# Mutating a minibinder against an Asp23/Gls24 family protein

The target was the Asp23/Gls24 family envelope stress response protein from Calorimonas adulescens.

Target sequence: MAMAVYTKELGTVEISDDVVAAIAGLVTLEIKGVANMSGGVVDGITEVIGRKNLAKGIKVKSNERDVTIDANIVINYGDSIPEVSDNIQRKIKNDVEKYTGLNVVGVNVHVVGISQPEEAKNQQASREDTLQDVVQTT

Starting binder sequence: SNKFKFYLDFAREYLAEAPESDIELLKEIMGELFERFFEREREAGLVDEESEEIRREFIELLNS

Structure prediction before any mutation:
């Protein structure tokens, strides 16, 4: 099990890469413009190792206190790839450092797809209906 | 597709495979992140009845 580790006044803190990946994955899912995450399909080998789908689209590499995070994401049709990617990078770095005390030295965003136009239109229509409801309800 | 459902599914998969030593820490962090996200979406008017049911399921997951 890969672990990040650092020393504080009272001793060491060890944090598994799985905890870091979980934080990064959950943070990514809340970012506007992210449809989902995809780790890709790796036939046979990933399932044999037994940790299938745990870090859907998130991989973490740690060296002492330093962590590098790779995120494979699918972006909603119509959203800006540069803007969404920038938000992911900032949010992951801020939240991982906040909850773990680790130093995030890199967040690599891999845009592996764009959601289908029908799915994106439905999601966009739902958001726009909410904005239009402001006119109706006030 | 409900983003809270993806969130719940992600959390379930992680907790099912997590080492026992990580479970309590993961549940504490996941709880805080979920509530932050849920309240933001609620203030934006994006929370419906299905979302509230998912929130209850998430709380049950974290207390299990």
């Amino acid at each position: 099990m890969a672990m990040a580790v650092y020393t504080k006044e009272l001793g060491t803190v060890e944090i598994s890469d799985d905890v870091v990946a979980a934080i990064a994955g959950l943070v990514t899912l809340e970012i506007k413009g992210v449809a989902n995450m995809s780790g890709g399909v790796v036939d046979g080998i990933t399932e044999v190792i037994g940790r299938k789908n745990l870090a859907k689209g998130i991989k973490v590499k740690s060296n002492e206190r330093d962590v590098t995070i790779d995120a494979n994401i699918v972006i909603n049709y119509g959203d800006s790839i540069p803007e969404v990617s920038d938000n992911i990078q900032r949010k992951i770095k801020n939240d991982v450092e906040k909850y773990t005390g680790l130093n995030v030295v890199g967040v690599n965003v891999h845009v592996v797809g764009i959601s289908q136009p029908e799915e994106a239109k439905n999601q966009q229509a739902s958001r726009e209906d909410t904005l239009q409801d402001v006119v109706q309800t006030t | 597709s409900n983003k809270f459902k993806f969130y719940l599914d992600f959390a379930r998969e992680y907790l099912a495979e997590a080492p026992e030593s990580d479970i309590e820490l993961l549940k504490e962090i996941m709880g805080e992140l979920f509530e932050r996200f849920f309240e933001r979406e609620r203030e934006a008017g994006l929370v419906d009845e299905e979302s509230e049911e998912i929130r209850r399921e998430f709380i049950e997951l974290l207390n299990s």

All structures and changes in binding described here were computed, and none was checked by experiment.

## Aspartate 22 to phenylalanine and glutamate 32 to phenylalanine

The mutant combining aspartate 22 to phenylalanine and glutamate 32 to phenylalanine looked like a step backward in predicted binding. In the binder's second helix, Phe22 reached target Met3, Glu14 and Ile15, and Phe32 leaned on target Tyr99. The hydrogen bond from Asp22 to target Ser16 was lost, however, and the added packing may not have compensated. The starting sequence remained the working design.

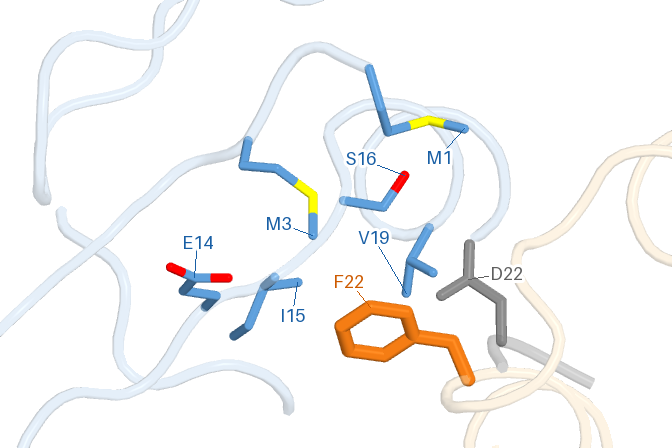
Aspartate 22 (gray) to phenylalanine (orange), with target Met3, Glu14, Ile15, Ser16 and Val19 in blue. Dashes in these pictures mark polar contacts in a single prediction; the discussion ignores those that don't recur across predictions.

## Glutamate 13 to asparagine and leucine 33 to phenylalanine

Changing glutamate 13 to asparagine and leucine 33 to phenylalanine brought a large predicted decline in binding. Glu13, in the first helix, had only grazed the target, whereas Leu33 had nestled among target Ile23, Leu26, Val27 and Tyr99. Phe33 kept only Leu26 and Val27 as the binder shifted, suggesting that the ring fitted poorly. Both mutations were dropped.

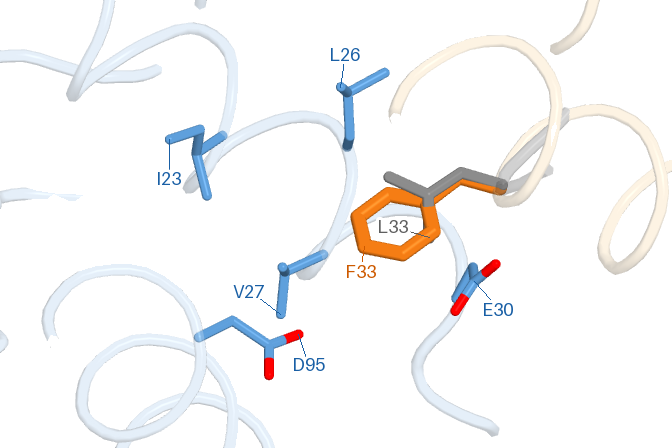
Leucine 33 to phenylalanine near target Ile23, Leu26 and Val27, with the old binder overlaid on the new pose.

## Lysine 3 to arginine and arginine 40 to glutamate

Lysine 3 to arginine and arginine 40 to glutamate, placed in the working design, shifted predicted binding favorably. Lys3 had lacked a steady partner, but Arg3 hydrogen-bonded to the backbone of target Glu30. That bond may have outweighed placing binder Glu40 near the same residue's negative charge, although neither mutation was tested alone. Both were carried forward.

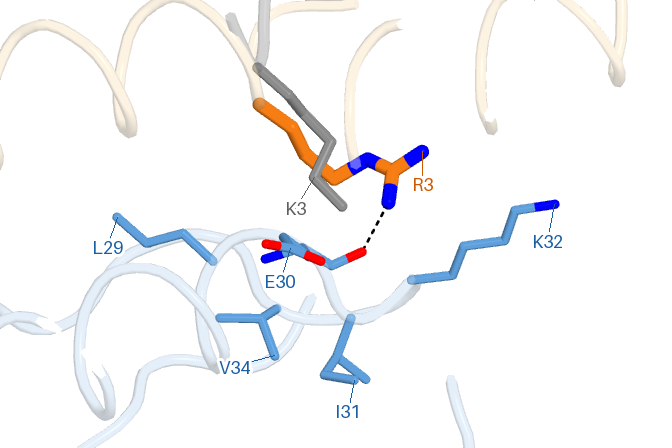
Lysine 3 to arginine beside target Leu29, Glu30 and Ile31.

## Glutamate 17 to aspartate

For glutamate 17 to aspartate, the computed binding outlook was likely neutral. Glu17, in the first helix, had merely brushed target Lys52, so the shorter acid, which made no lasting contact, probably had little to lose. Glu17 stayed.

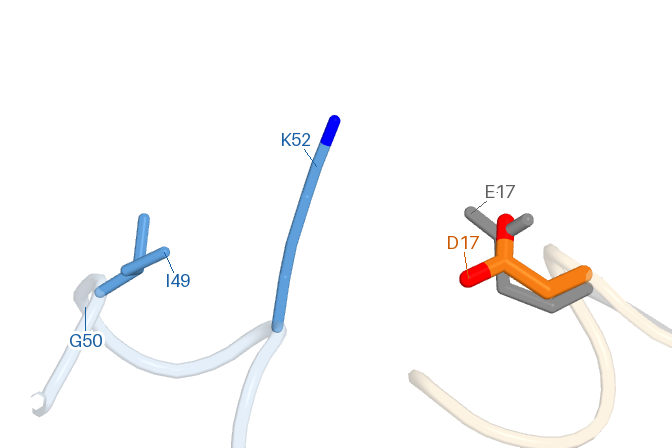
Glutamate 17 to aspartate near target Ile49, Gly50 and Lys52.

## Phenylalanine 37 to tyrosine

The modeled complex suggested that phenylalanine 37 to tyrosine left binding about the same. Either ring rested against target Glu30, and the added hydroxyl found no evident role. Binder Arg3 moved its hydrogen bonding from the backbone of target Glu30 to that of Leu29 and Ile31. The mutation was not kept.

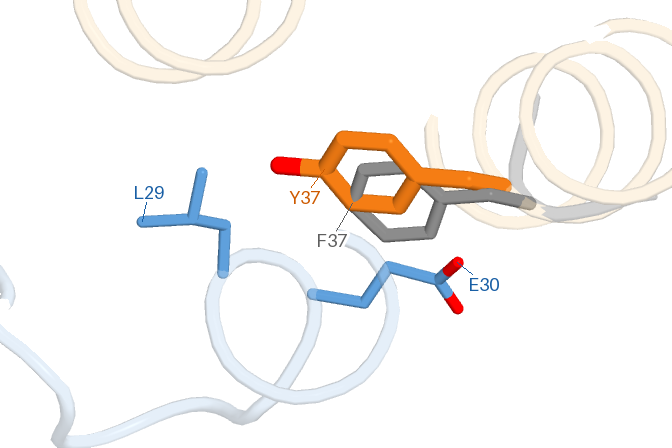
Phenylalanine 37 to tyrosine beside target Leu29 and Glu30.

## Tyrosine 7 to phenylalanine and alanine 11 to phenylalanine

The mutant with tyrosine 7 to phenylalanine and alanine 11 to phenylalanine looked, frankly, like a large step backward in prediction. Tyr7 had touched target Leu26 and hydrogen-bonded to Glu30, while Ala11 had no regular target partner. The mutant could not be placed reliably, so its contacts could not distinguish a missing hydroxyl from excess bulk as the cause. It was discarded.

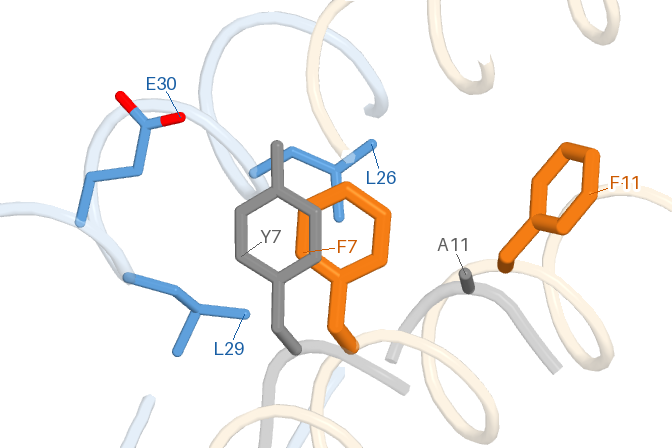
Tyrosine 7 and alanine 11, each to phenylalanine, with target Leu26, Leu29 and Glu30.

## Aspartate 22 to valine and leucine 33 to arginine

The binder received aspartate 22 to valine and leucine 33 to arginine, and predicted binding declined steeply. Arg33 formed salt bridges with target Glu30 and Asp95, but left Ile23 and Leu26 and approached the positive Lys91. Val22 lost the bond to target Ser16, and binder Leu25 and Leu26 released target Val19. The new ion pairs apparently could not repay these losses, and neither mutation was retained.

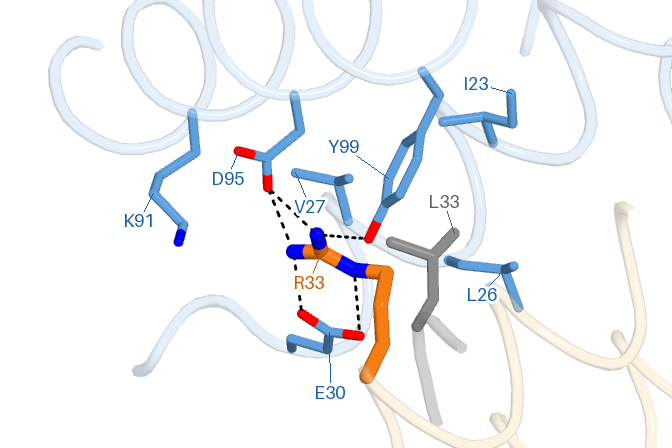
Leucine 33 to arginine among target Ile23, Glu30, Lys91, Asp95 and Tyr99.

## Tyrosine 14 to valine

Tyrosine 14 to valine, introduced into the working design, left predicted binding roughly where it was. The first-helix ring had covered target Asp18, Ala21, Ala22 and Ala55, while valine met Ala22 and Leu54. A small nonpolar group therefore seemed sufficient, though Tyr14 was kept.

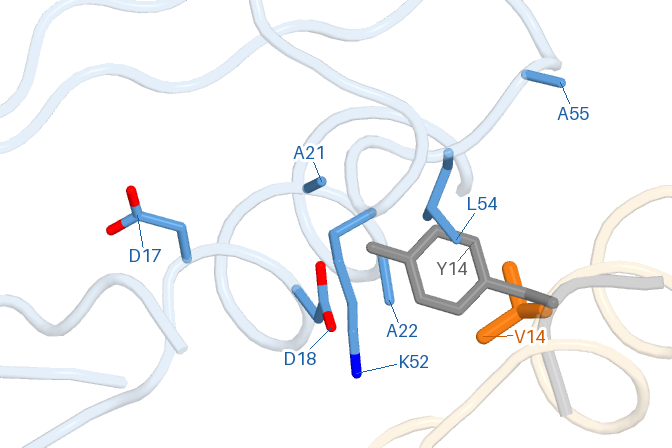
Tyrosine 14 to valine near target Asp18, Ala22, Leu54 and Ala55.

## Tyrosine 7 to valine

The predicted outlook for tyrosine 7 to valine was likely neutral. Val7 gave up the hydrogen bond to target Glu30 but lay against target Leu26 and Leu29. That bond thus appeared dispensable, casting suspicion on Phe11 in the earlier double mutant. The working design was unchanged.

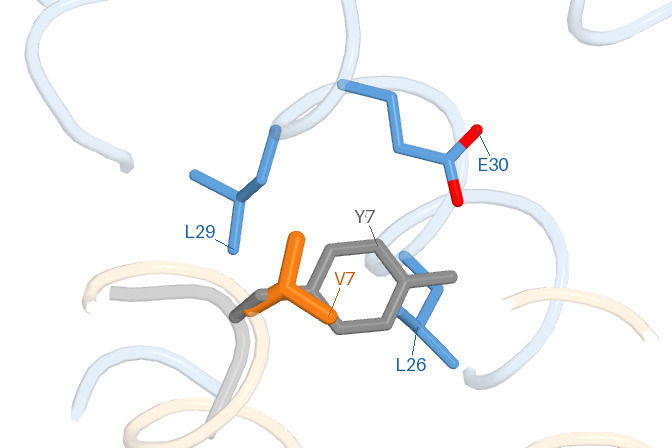
Tyrosine 7 to valine beside target Leu26, Leu29 and Glu30.

## Leucine 26 to tyrosine and glutamate 32 to alanine

Modeling suggested that leucine 26 to tyrosine with glutamate 32 to alanine greatly loosened binding. Binder Tyr26 still met target Val19, and Ala32 still met target Tyr99, but binder Pro19 left target Met1 and Asp22 lost its bond to target Ser16. The larger ring may have displaced this end of the second helix. The pair was set aside.

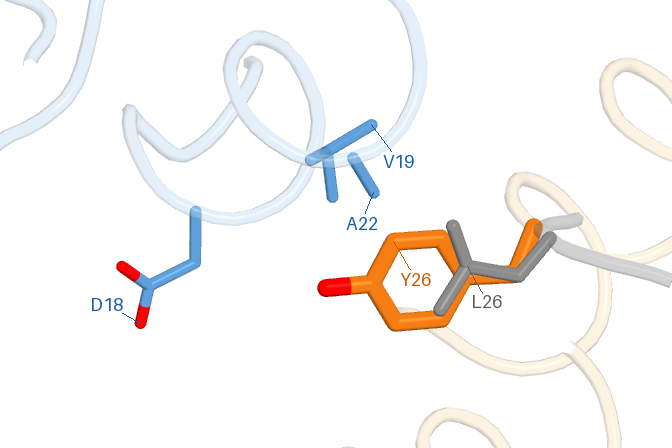
Leucine 26 to tyrosine near target Asp18, Val19 and Ala22.

## Phenylalanine 6 to leucine and alanine 11 to tyrosine

The mutant carrying phenylalanine 6 to leucine and alanine 11 to tyrosine looked like a major setback for predicted binding. Leu6 only skimmed target Leu29, where Phe6 had rested, and Tyr11 found no stable target contact. Both mutants with a ring at position 11 had now fared badly, perhaps through crowding within the binder. Neither mutation was adopted.

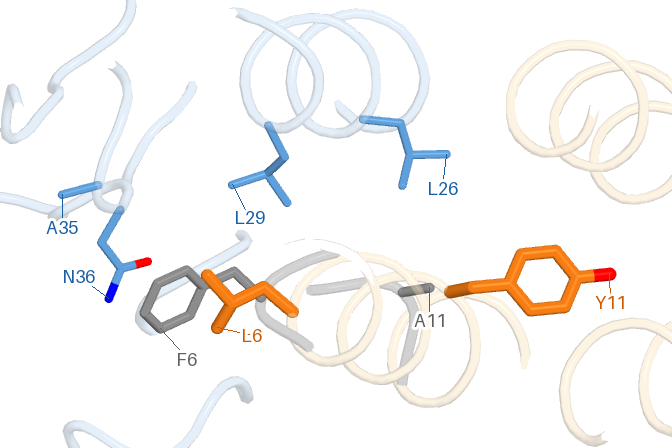
Phenylalanine 6 to leucine and alanine 11 to tyrosine, with target Leu26, Leu29 and Ala35.

## Leucine 33 to tyrosine and phenylalanine 37 to arginine

Mutating leucine 33 to tyrosine and phenylalanine 37 to arginine produced a sharp decline in computed binding. Tyr33 hydrogen-bonded to target Asp95 but, like phenylalanine and arginine before it, lost target Ile23. Arg37 scarcely reached target Glu30, which had supported the old ring. Close nonpolar fit seemed to matter more than added hydrogen bonds, and the mutant was dropped.

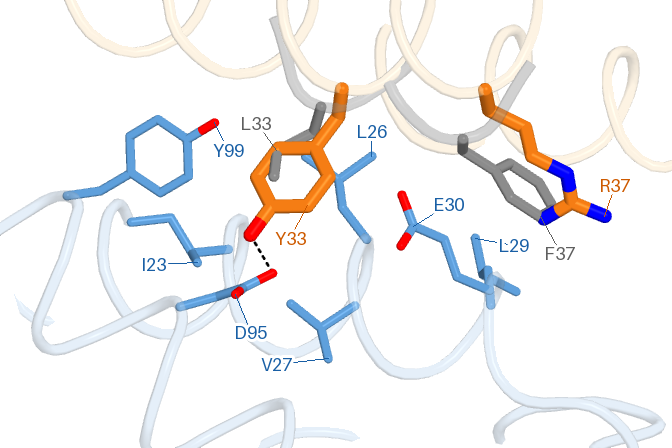
Leucine 33 to tyrosine and phenylalanine 37 to arginine, with target Ile23, Glu30 and Asp95.

## Arginine 3 to lysine and tyrosine 14 to leucine

In the working design, arginine 3 to lysine and tyrosine 14 to leucine shifted predicted binding very unfavorably. Lys3 lost the bond to the backbone of target Glu30. Leu14 settled against target Ala22, Leu26 and Leu54, while binder Phe10 withdrew from Ala22. Since valine had been tolerated at position 14, losing arginine was a plausible cause, though leucine could have contributed. Arg3 and Tyr14 remained.

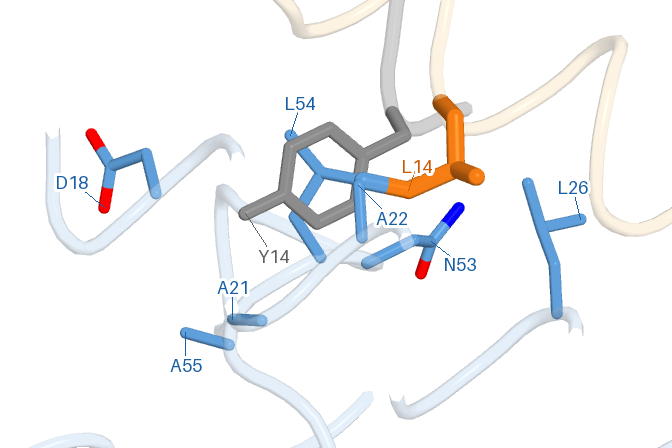
Tyrosine 14 to leucine near target Ala22, Leu26 and Leu54.

## Phenylalanine 10 to histidine and tyrosine 14 to isoleucine

With phenylalanine 10 to histidine and tyrosine 14 to isoleucine, the expected binding outlook was likely neutral. His10 kept target Leu26, Leu29 and Met37 but relinquished Ala22, Gly25 and Leu54. Ile14 touched target Ala22 and Leu26, so the first helix perhaps still covered enough of this nonpolar surface. The pair was not carried forward.

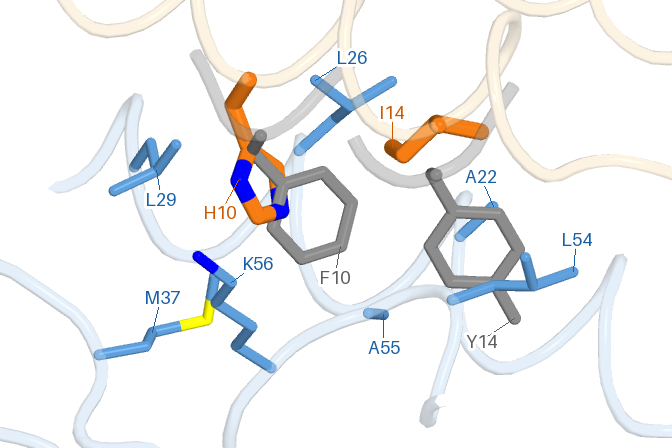
Phenylalanine 10 to histidine and tyrosine 14 to isoleucine, with target Ala22, Leu26, Leu29 and Met37.

## Proline 19 to alanine

The modeled complex suggested that proline 19 to alanine tightened binding. In the loop between the helices, Ala19 made less contact with target Met1 than proline had, while binder Ile29 gained contact with target Tyr99. The local contacts did not explain the gain, though a less constrained loop may have let the helices settle better. Ala19 joined the working design.

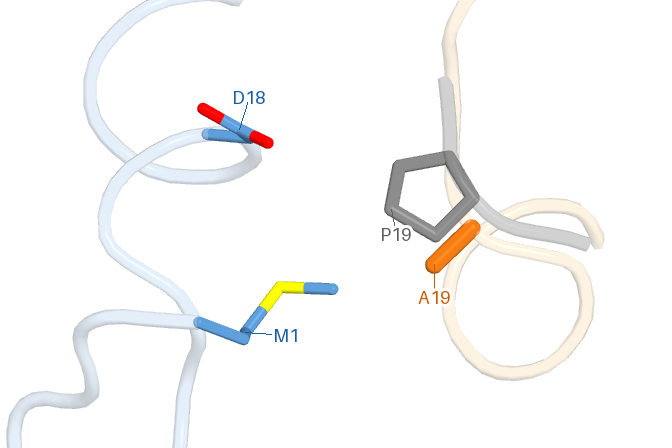
Proline 19 to alanine near target Met1 and Asp18.

## Leucine 25 to methionine and leucine 46 to methionine

The mutant with leucine 25 to methionine and leucine 46 to methionine honestly looked like a wash in prediction. Met25 touched target Val19 more lightly, and loop residue Met46 lost a marginal contact with target Lys32. Together these flexible replacements apparently cost little, but both leucines stayed.

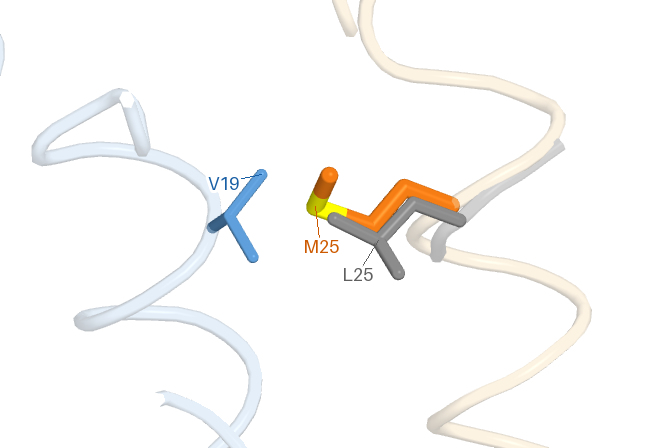
Leucine 25 to methionine beside target Val19.

## Leucine 25 to phenylalanine and phenylalanine 37 to leucine

The second helix received leucine 25 to phenylalanine and phenylalanine 37 to leucine, and the outcome was a large predicted decline. The new side chains still met target Val19 and Glu30, respectively, although binder Ile29 lost target Tyr99. These contacts did not account for so large a drop. The mutant was discarded.

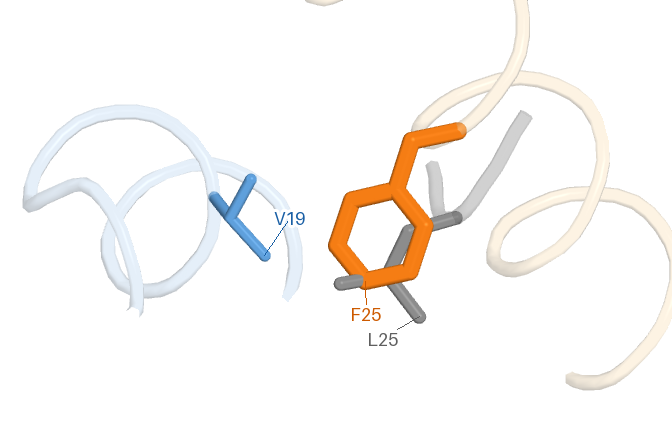
Leucine 25 to phenylalanine beside target Val19.

## Phenylalanine 6 to asparagine and tyrosine 7 to methionine

Phenylalanine 6 to asparagine and tyrosine 7 to methionine, added to the working design, shifted predicted binding favorably. Phe6 by then only grazed target Leu29 and Ala35, whereas Asn6 lay against Leu29 and hydrogen-bonded to the Ala35 backbone. Met7 preserved packing with target Leu26 and Glu30 without tyrosine's hydrogen bond. The small amide may have suited the accessible backbone, but its contribution was not isolated. Both mutations were kept.

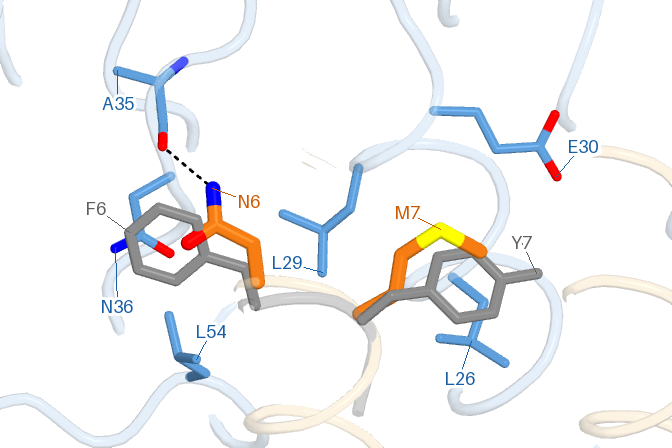
Phenylalanine 6 to asparagine and tyrosine 7 to methionine, with target Leu26, Leu29, Glu30 and Ala35.

## The final design and the target's preferences

The best design combined lysine 3 to arginine, phenylalanine 6 to asparagine, tyrosine 7 to methionine, proline 19 to alanine and arginine 40 to glutamate. It was predicted to bind far better than the starting binder, with a confidently modeled interface.

Final binder sequence: SNRFKNMLDFAREYLAEAAESDIELLKEIMGELFERFFEEEREAGLVDEESEEIRREFIELLNS

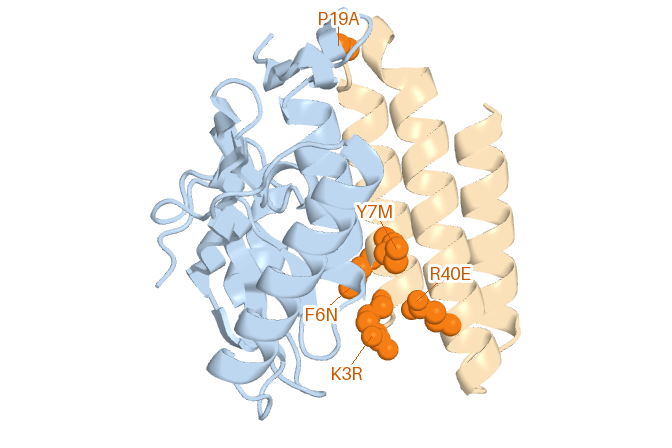
The final complex, with the target pale blue, the binder pale orange and the mutated side chains as orange spheres.

The predictions favored nonpolar coverage of the target helix from Val19 to Glu30. The binder's first helix supplied Met7, Phe10 and Tyr14, positions that tolerated some smaller side chains. Its second helix placed Leu25 and Leu26 on target Val19, Ile29 on target Ile23, Met30 on target Leu26 and Phe37 on target Glu30. Leucine appeared best at binder position 33, amid target Ile23, Leu26, Val27 and Tyr99, although every replacement came with a second mutation.

Around this core, the predictions favored hydrogen bonds from binder Arg3 and Asn6 to the target backbone and from Asp22 to target Ser16, along with alanine at loop position 19. They disfavored paired mutations that put rings at binder positions 11, 25, 26 or 33, removed Arg3 or Asp22, or replaced the ring at 37 with a nonaromatic side chain. Extra salt bridges or hydrogen bonds did not rescue predicted binding in mutants that gave up Leu33.